User: A phenylalanine on one helix of this target, an ATP-binding protein from Solibacillus, sits among several side chains from an antibody's light chain. How does the rest of the antibody Fv fit around it?

Target sequence: MKRMVLFTIGPTHSGKSSFARKLEQELEQVVVLDQDLQAEFLNAHYEKLVPQTGPNLLKFMLSETLLRYAIEKTAYHLILCNSNIYLAPRQQLLERFFPSEQFVRVFVYFDVPEATLLARIEQTLRDTKLFRDPNFTYEELLQSQLPQIDPPFSDEADYLLTVNGMTNFKQLIEEINEIIQKECSL

Starting antibody: VH: EVKLEESGGGLVQPGGSMKLSCVASGIKLSNYIISWVRQSPEKGLEWVAEINLRINGYATHYAASVKGRFTISRDDSKSSVYLQMNNLRPEDTGIYYCTTEPFERYIFEYWGQGTSLTVSS VL: DIVLTQSPASLAVSLGQRATISCRASESLYFFNLDSRNWFQQRPGQPPKLLIYAAKYLYSGVPARFSGSGSGTDFSLNIHPMEEDDTAMYFCQQSLSYPYTFGGGTKLEIK

Modelled complex:
């Protein structure tokens, strides 16, 4: 029996986390792995261990440990809820952890117009616990991400679902469930 | 076209000071972590200093050999990075490159042509 | 400090043949999707240029005759077929942990 792995792909405020939470709530066999929650947890509770500069190595070490447990010790379908906007990191995750013999690979690409993202930032009271500088803004994060996005191409995964700012999550979740039923059941 | 142009190198006596500049065009420098990397025949390529993005508080980091003597700074409004070098030693002689790293990519992507520093009596 | 041990220090390769340059890191350079195993080319009189990032991914504009591979703490750069323009210094590099470090370099030339 194959399992599903699903990557959310998109910049900040594109709707990735809201979608992932909704999917986990509606599908009992799904678990979300979200690096932003790990970063927030470390910054809030283990700030002495968080590197002041350079890559947040502890976050990546914890992310690998959690993922290996989920793969090796459970049968859940997995959602990797991160920006995933860079090509090499996406490909390395697929290659290292998600062989096509064991996983149906699904990408959900949040292709949301910049103006919509900026409007969402203005209306959102999302805290900055994931940032190492609390004065840093989500507009600044968005500006750093947009020029660096590697949009997914259709053959990177078994399925590529593209979402804009007006997409109904209920319909998207129904599509995901259909993929699970088709590819991951007998 | 992305372009990084270093300037400010030259000949200086041991114990002297020098300030290097790097001016970027074709990119929004505020989106990049910036490092100075130097090169000499004896030591090869050697990372010297870094200044981070605002998301990481503009944090700076230095190689042990230059800590306390060198200060990296940036002025994103002028698309510029600086390296103030004090108490220079002959071992600081080399070609100094500025280089940029995109946020969360962990690569030295763009490089300038370098500026030469010679510390000699 | 993460030490990058590069070998060989010098390599002469006939036109059209395969060049292989090796790098060994003193500790792991990747966790999850963080991979800072990089290769640079430096032609005479030029700054370093990024060739390969994350062990095996070609940077934009790099010819397909360059390839990278790696397992554990070992990673390598391959050039096949060797061309005259590939005469240069080659450096492995890591940006995982301060201080960021380079290998000692490999001088590659036509035999």
């Amino acid at each position: 029996m194959k399992r599903m792995v699903l990557f959310t792909i998109g910049p900040t405020h594109s709707g990735k986390s809201s979608f992932a939470r909704k999917l986990e709530q509606e599908l009992e066999q799904v678990v979300v792995l979200d690096q932003d929650l790990q970063a927030e947890f470390l910054n809030a509770h283990y700030e002495k261990l968080v590197p002041q500069t350079g890559p947040n190595l502890l976050k990546f070490m914890l992310s690998e440990t959690l993922l290996r447990y989920a793969i090796e010790k459970t049968a859940y379908h997995l959602i990797l809820c991160n920006s995933n906007i860079y090509l090499a990191p996406r490909q390395q995750l697929l290659e290292r952890f998600f062989p096509s013999e064991q996983f149906v690979r699904v990408f959900v690409y949040f292709d949301v117009p910049e103006a919509t993202l900026l409007a969402r930032i203005e209306q959102t009271l999302r805290d900055t616990k994931l940032f190492r500088d609390p004065n840093f803004t989500y507009e600044e994060l968005l500006q750093s991400q947009l020029p660096q996005i590697d949009p997914p191409f259709s053959d990177e995964a078994d399925y590529l679902l593209t979402v804009n700012g007006m997409t109904n999550f209920k319909q998207l979740i129904e599509e995901i469930n259909e993929i699970i039923q088709k590819e991951c059941s007998l | 076209e992305v372009k990084l142009e270093e300037s400010g190198g030259g000949l200086v006596q041991p114990g002297g000071s020098m300030k290097l500049s790097c001016v970027a065009s074709g990119i929004k420098l505020s989106n990049y972590i910036i490092s100075w990397v130097r090169q000499s025949p004896e030591k090869g390529l050697e990372w010297v200093a870094e200044i981070n993005l605002r998301i990481n508080g503009y944090a700076t980091h230095y190689a042990a050999s230059v800590k306390g003597r060198f200060t990296i700074s940036r002025d994103d409004s002028k698309s510029s990075v600086y390296l103030q070098m004090n108490n220079l030693r002959p071992e600081d002689t080399g070609i100094y490159y500025c280089t940029t790293e995109p946020f969360e990519r962990y690569i030295f992507e763009y490089w300038g042509q370098g500026t030469s520093l010679t510390v000699s009596s | 400090d993460i030490v990058l041990t590069q070998s060989p220090a010098s390599l002469a390769v006939s036109l059209g043949q395969r060049a292989t340059i090796s790098c060994r890191a003193s500790e792991s350079l990747y966790f999850f999707n963080l991979d800072s195993r990089n290769w640079f080319q430096q032609r005479p009189g030029q700054p370093p240029k990024l060739l390969i990032y994350a062990a095996k991914y070609l940077y934009s504009g790099v010819p397909a005759r360059f390839s990278g591979s790696g397992s554990g703490t070992d990673f390598s750069l391959n050039i096949h077929p060797m061309e005259e323009d590939d005469t240069a210094m080659y450096f492995c590099q890591q940006s995982l942990s301060y201080p960021y470090t380079f290998g000692g370099g490999t001088k590659l030339e036509i035999k």

Reply: With each chain numbered sequentially, that residue is target F60, and light-chain F31, F32 and L34 of CDR-L1 all touch it. CDR-L2 lies along the target's A88 to E95 stretch, while the heavy chain reaches Y86, D150 and the region from F131 to Q148. Every structure and binding outcome here is a prediction, with no affinity measurement to support it.

User: What does light-chain F31L do?

Reply: Predicted binding is essentially unchanged. The phenylalanine lies against target L57, F60 and M61, and leucine keeps F60 and M61. Nearby, light-chain A54 and Y57 lose their contacts with target Q92. An aromatic ring seems dispensable at position 31, but the starting design remains the best so far.

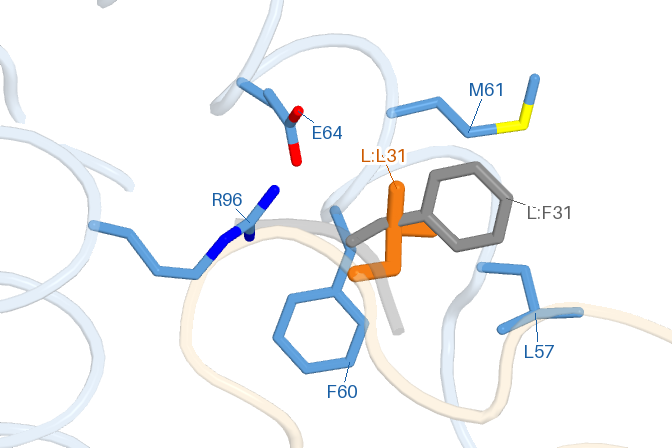
Light-chain F31L is shown with the old side chain in gray, the new one in orange, and target residues including L57, F60 and M61 in blue. These views use one predicted model apiece and draw its polar contacts as dashes; only those that persist from model to model count as bonds in the text.

User: What about light-chain L96D, in CDR-L3?

Reply: It is predicted to be helpful, and the variant becomes the best design so far. Leucine packs against target L57, whereas aspartate only grazes P55 and L57. Heavy-chain E50 now meets target T53 and light-chain Y30 meets Q92, while light-chain Y98 loses its packing and hydrogen bond with G54. Since aspartate itself touches so little, the benefit may come from the surrounding loops settling differently.

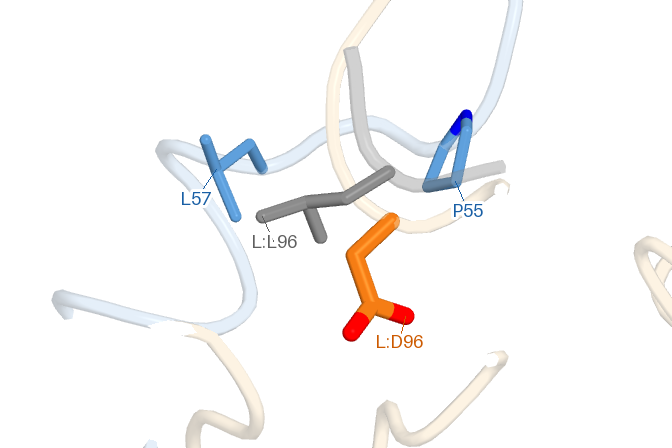
Light-chain L96D is shown beside target P55 and L57.

User: And light-chain F32H?

Reply: The modelled interaction gets weaker, so F32 stays. Its ring nestles among target Q35, F60, S63, E64, L67 and L93, and its backbone hydrogen-bonds to E64 and R96. Histidine retains only E64, through packing and a hydrogen bond, and light-chain F31 also slips off target F60. A smaller, more polar ring probably fills this partly hydrophobic pocket poorly.

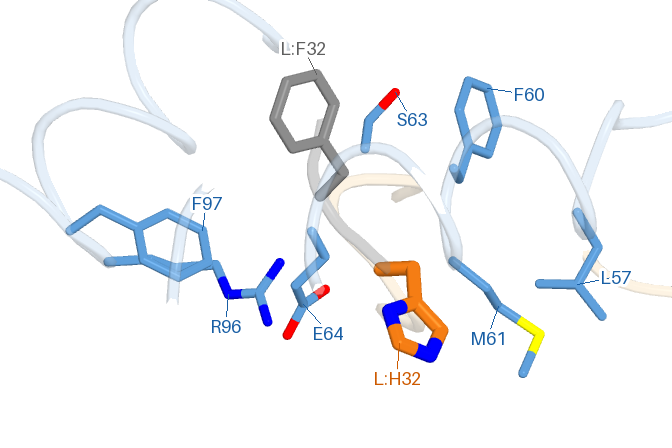
Light-chain F32H is shown with target residues including F60, S63, E64 and R96.

User: How does heavy-chain F103L fare?

Reply: It is expected to hurt a great deal and is not kept. This CDR-H3 phenylalanine rests on target L141 and S144. Leucine preserves the backbone hydrogen bond to target Y86 but reaches neither of them, and heavy-chain E50 lets go of target T53. The ring's extra reach appears to matter here.

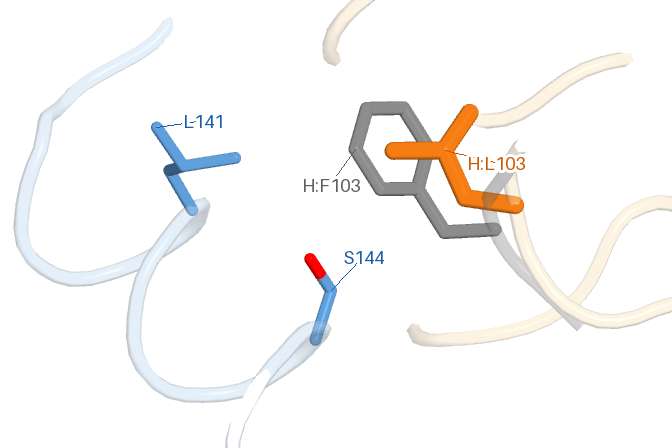
Heavy-chain F103L is shown near target L141 and S144.

User: What happens with heavy-chain N31D/Y106W?

Reply: Predicted binding is sharply reduced, and the pair is dropped. Beforehand, N31 in CDR-H1 just brushes target Q143, S144 and P147, and Y106 in CDR-H3 packs against P55. The variant has no reliable bound arrangement, so this result cannot separate the added charge from the larger ring.

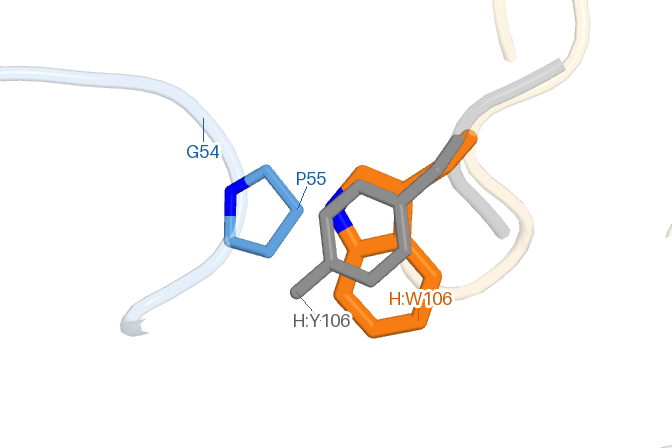
Heavy-chain Y106W is shown near target G54 and P55, with the variant laid onto the earlier design's pose.

User: What about light-chain Y100N?

Reply: This is predicted to destabilize the complex severely, so tyrosine stays. Y100 in CDR-L3 lies against target G54, and with asparagine the antibody cannot be placed with confidence. A broad ring may cover this glycine-containing loop in a way a short amide cannot, or it may support the antibody's own loops.

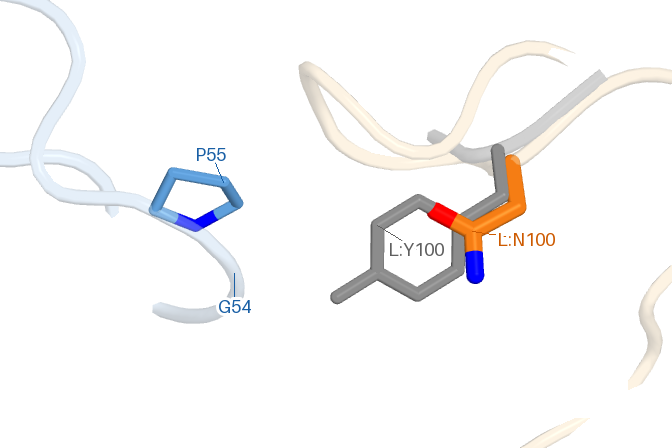
Light-chain Y100N is shown near target G54 and P55, with the variant laid onto the earlier design's pose.

User: And light-chain Y57L?

Reply: The modelled interaction gets far weaker, and the substitution is set aside. This CDR-L2 tyrosine spreads across target A88, Q91 and Q92, while the leucine variant yields no dependable pose. A flat ring with a polar tip plausibly suits this glutamine-rich helix face better than a branched hydrocarbon.

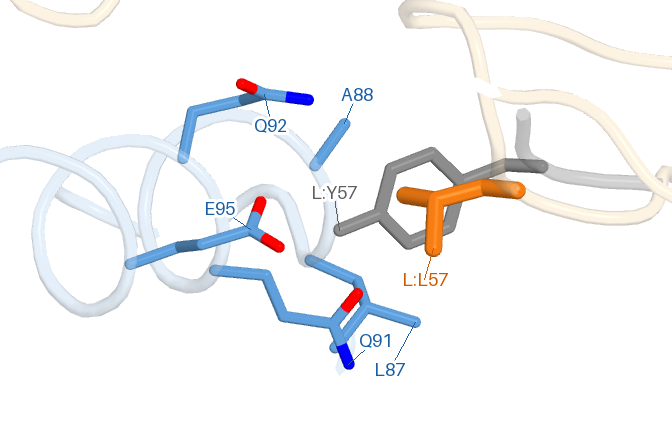
Light-chain Y57L is shown with target L87, A88, Q91, Q92 and E95.

User: What does heavy-chain Y106W do by itself?

Reply: It is predicted to be very harmful even without heavy-chain N31D, so Y106 remains. Tyrosine sits against target P55, a typical pairing of aromatic ring and proline, but tryptophan again leaves the binding mode uncertain. The larger ring may not fit. This substitution is enough to account for the earlier pair's result, which leaves the effect of N31D unknown.

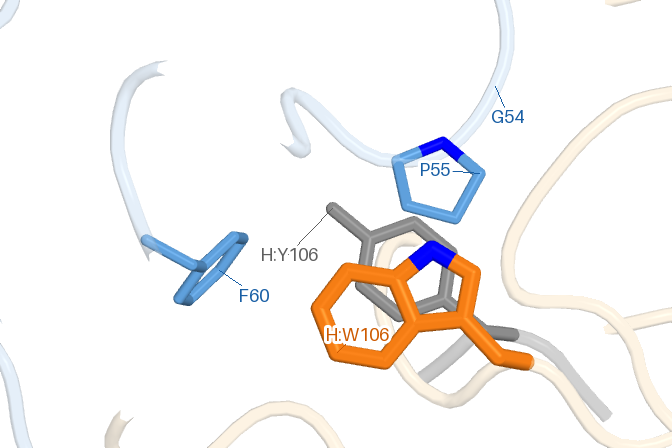
Heavy-chain Y106W is shown with target G54, P55 and F60.

User: How about light-chain L34S?

Reply: Predicted binding is greatly reduced, and leucine is retained. L34 spans target P55 and F60, whereas serine touches only F60. Heavy-chain E50 and H61 also part from target T53, although light-chain Y98 regains G54. Serine is probably too short and polar to bridge those nonpolar rings.

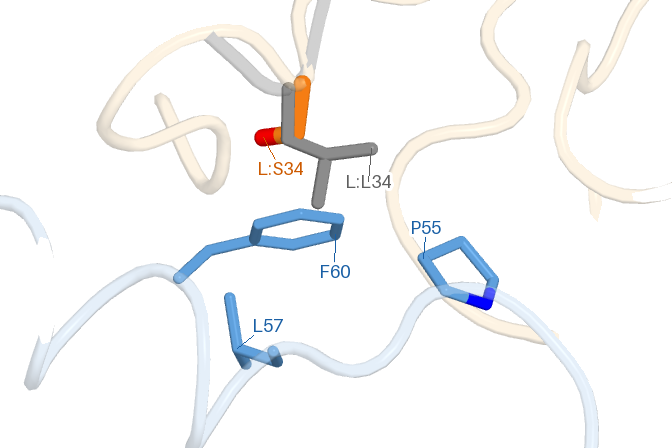
Light-chain L34S is shown with target P55, L57 and F60.

User: And heavy-chain R105Y?

Reply: That is expected to hurt badly and is not carried forward. This CDR-H3 arginine lies along target Y86 and forms a salt bridge with D150. No trustworthy pose emerges with tyrosine, but its neutral ring cannot supply that charge pairing, which is a likely cause.

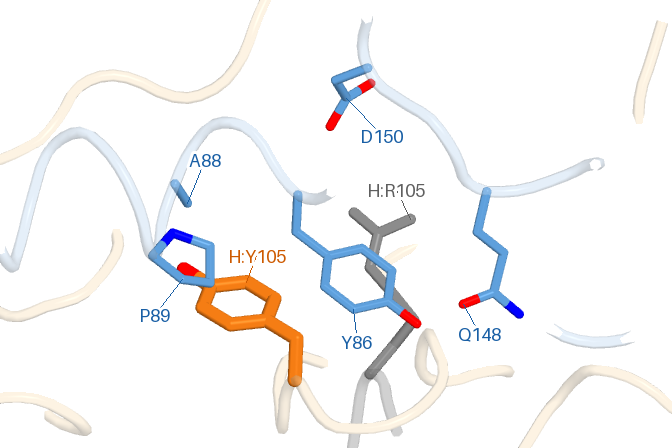
Heavy-chain R105Y is shown with target residues including Y86, Q148 and D150.

User: What about heavy-chain L53M together with light-chain F32Y?

Reply: Predicted binding is improved, and both substitutions join light-chain L96D in the best design so far. Y32 keeps the phenylalanine's pocket contacts and its backbone hydrogen bonds to target E64 and R96. In CDR-H2, L53 has no consistent target contact and methionine only skims S144, while heavy-chain E50 loses its packing on T53. These contacts do not explain the gain, and neither substitution can be credited alone.

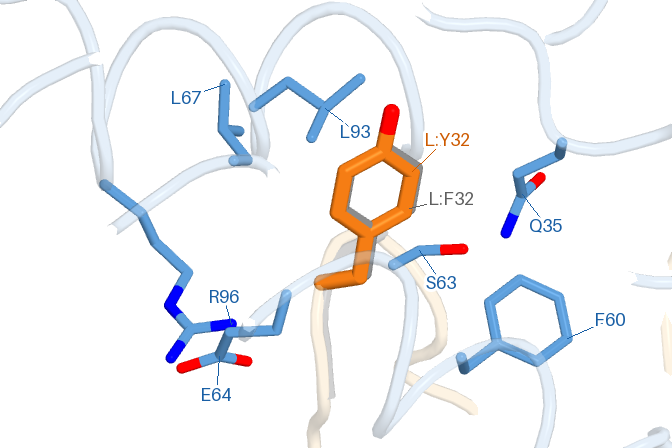
Light-chain F32Y is shown among target Q35, F60, S63, E64, L67, L93 and R96.

User: What comes of heavy-chain R105L with light-chain L34I/S97Y?

Reply: The combination is predicted to destabilize the complex greatly and is dropped. Heavy-chain L105 touches target Y86 and P89 but gives up the salt bridge to D150. Light-chain I34 keeps target F60 and loses P55, as does Y100 for P55, while Y97 packs against L57, which serine hardly reaches. The losses at D150 and P55 echo earlier variants, though the individual effects cannot be separated.

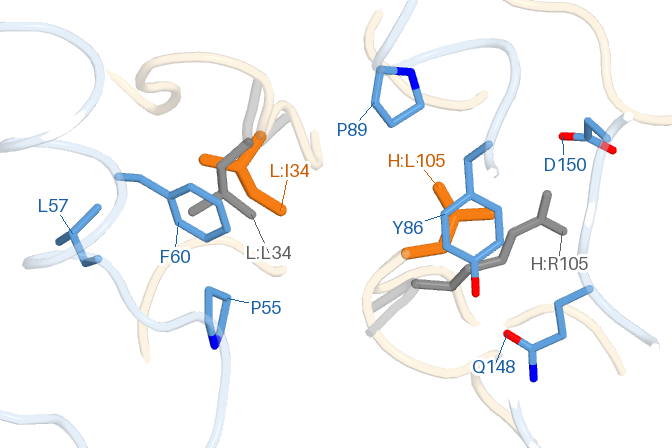
Heavy-chain R105L and light-chain L34I are shown with target residues including P55, F60, Y86 and D150.

User: And light-chain Y32F/D96L?

Reply: The modelled interaction gets weaker, so Y32 and D96 stay. Phenylalanine makes the same pocket contacts as tyrosine. Leucine packs against target L57 again, and light-chain Y98 hydrogen-bonds to T53 and G54. However, heavy-chain E50 loses its hydrogen bond to target T53, light-chain Y30 leaves Q92, and light-chain Y100 leaves P55. This fits the earlier benefit of D96, although a contribution from Y32 remains possible.

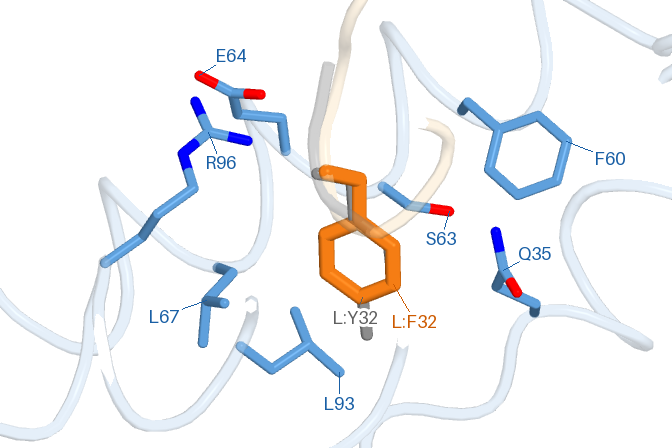
Light-chain Y32F is shown among target Q35, F60, S63, E64, L67, L93 and R96.

User: How does heavy-chain Y58E with light-chain Y32N/L34Q turn out?

Reply: It is predicted to be highly harmful, and none of it is kept. Heavy-chain Y58 in CDR-H2 has no lasting target contact, but light-chain Y32 fills the pocket and L34 spans target P55 and F60. The variant cannot be positioned reliably. Placing polar amides on that hydrophobic surface is a plausible cause, though the glutamate could also contribute.

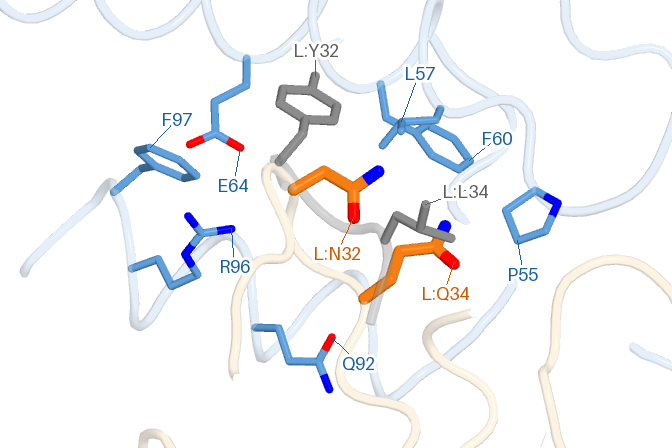
Light-chain Y32N/L34Q is shown with target residues including P55, F60, E64 and R96.

User: What about light-chain F31I/N33A/Y98L?

Reply: These are expected to help as a set, and the variant becomes the best design so far. I31 keeps target F60 and M61 while trading L57 for E64. A33 touches P89 and L93 as asparagine does, and L98 adds G54 to the tyrosine's contact with T53. Heavy-chain R105 gains a hydrogen bond to target Q148, and heavy-chain A59 reaches Q52. Light-chain Y57 shifts from target Q92 to L87, and Y32 loses Q35. Smaller side chains may let the interface seat better, but no single substitution is isolated.

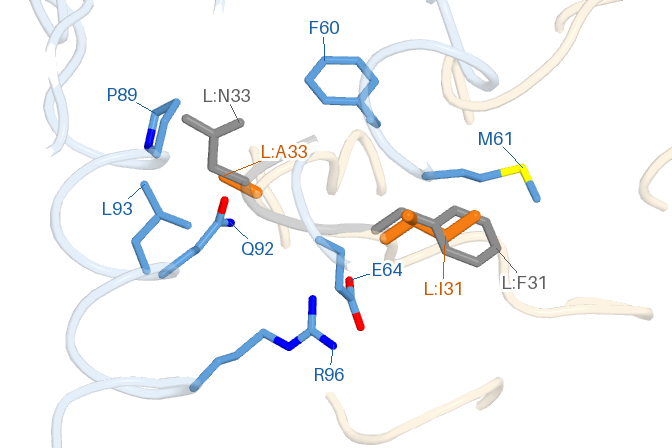
Light-chain F31I/N33A is shown with target residues including F60, M61, E64, P89 and L93.

User: What does heavy-chain R105Y do in this background?

Reply: Predicted binding is reduced, though less drastically than before, and arginine stays. Tyrosine lies against target Y86 and P89 but forfeits the D150 salt bridge and the Q148 hydrogen bond. Heavy-chain P102 also leaves target Q148, while heavy-chain Y106 picks up G54. The added packing apparently cannot replace arginine's polar interactions.

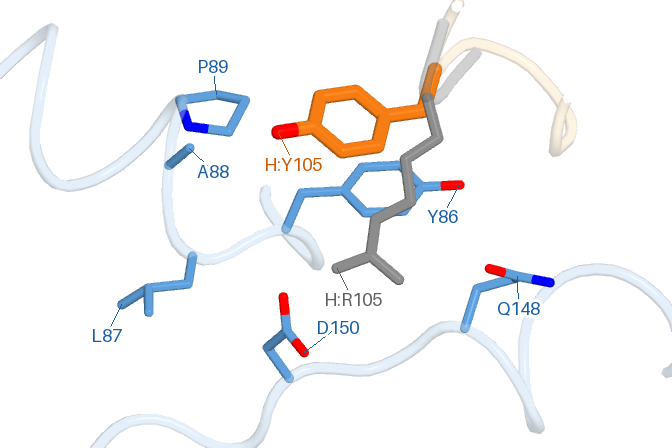
Heavy-chain R105Y is shown with target residues including Y86, P89, Q148 and D150.

User: Which design is best overall?

Reply: It carries heavy-chain L53M and light-chain F31I/F32Y/N33A/L96D/Y98L. Its predicted binding is greatly improved over the start, and its interface is modelled with confidence.

Final antibody: VH: EVKLEESGGGLVQPGGSMKLSCVASGIKLSNYIISWVRQSPEKGLEWVAEINMRINGYATHYAASVKGRFTISRDDSKSSVYLQMNNLRPEDTGIYYCTTEPFERYIFEYWGQGTSLTVSS VL: DIVLTQSPASLAVSLGQRATISCRASESLYIYALDSRNWFQQRPGQPPKLLIYAAKYLYSGVPARFSGSGSGTDFSLNIHPMEEDDTAMYFCQQSDSLPYTFGGGTKLEIK

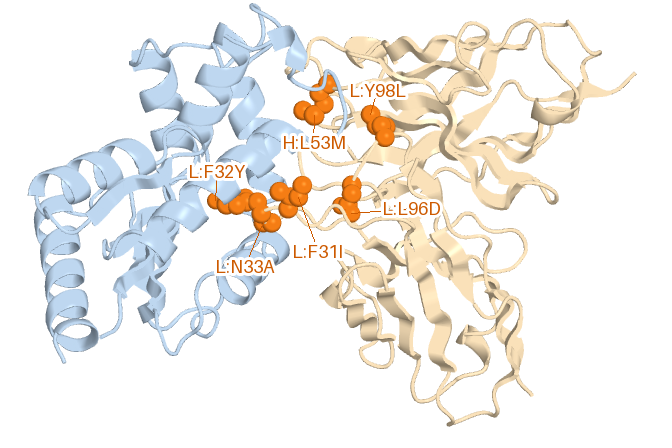
The final complex is shown with the target in pale blue, the antibody in pale orange, and side chains that differ from the start as orange spheres.

User: So what does this target want from a binder?

Reply: Around target F60, the predictions favor tyrosine or phenylalanine at light-chain 32 and leucine at light-chain 34, where it also reaches P55. Light-chain 31 accepts an aliphatic side chain, and light-chain 96 does better with aspartate than leucine. Isoleucine, alanine and leucine at light-chain 31, 33 and 98 are favored as a group.

They also favor keeping light-chain Y57 on the target's A88 helix, light-chain Y100 and heavy-chain Y106 by the G54 and P55 loop, heavy-chain F103, and heavy-chain R105 paired with target D150. Heavy-chain R54 and I55 contact the target's F131 to E140 region in both the starting and final models, but no variant tests them.

The changes they disfavor are small polar residues at light-chain 32, 34 or 100, leucine at light-chain 57 or heavy-chain 103, tryptophan at heavy-chain 106, and loss of the positive charge at heavy-chain 105.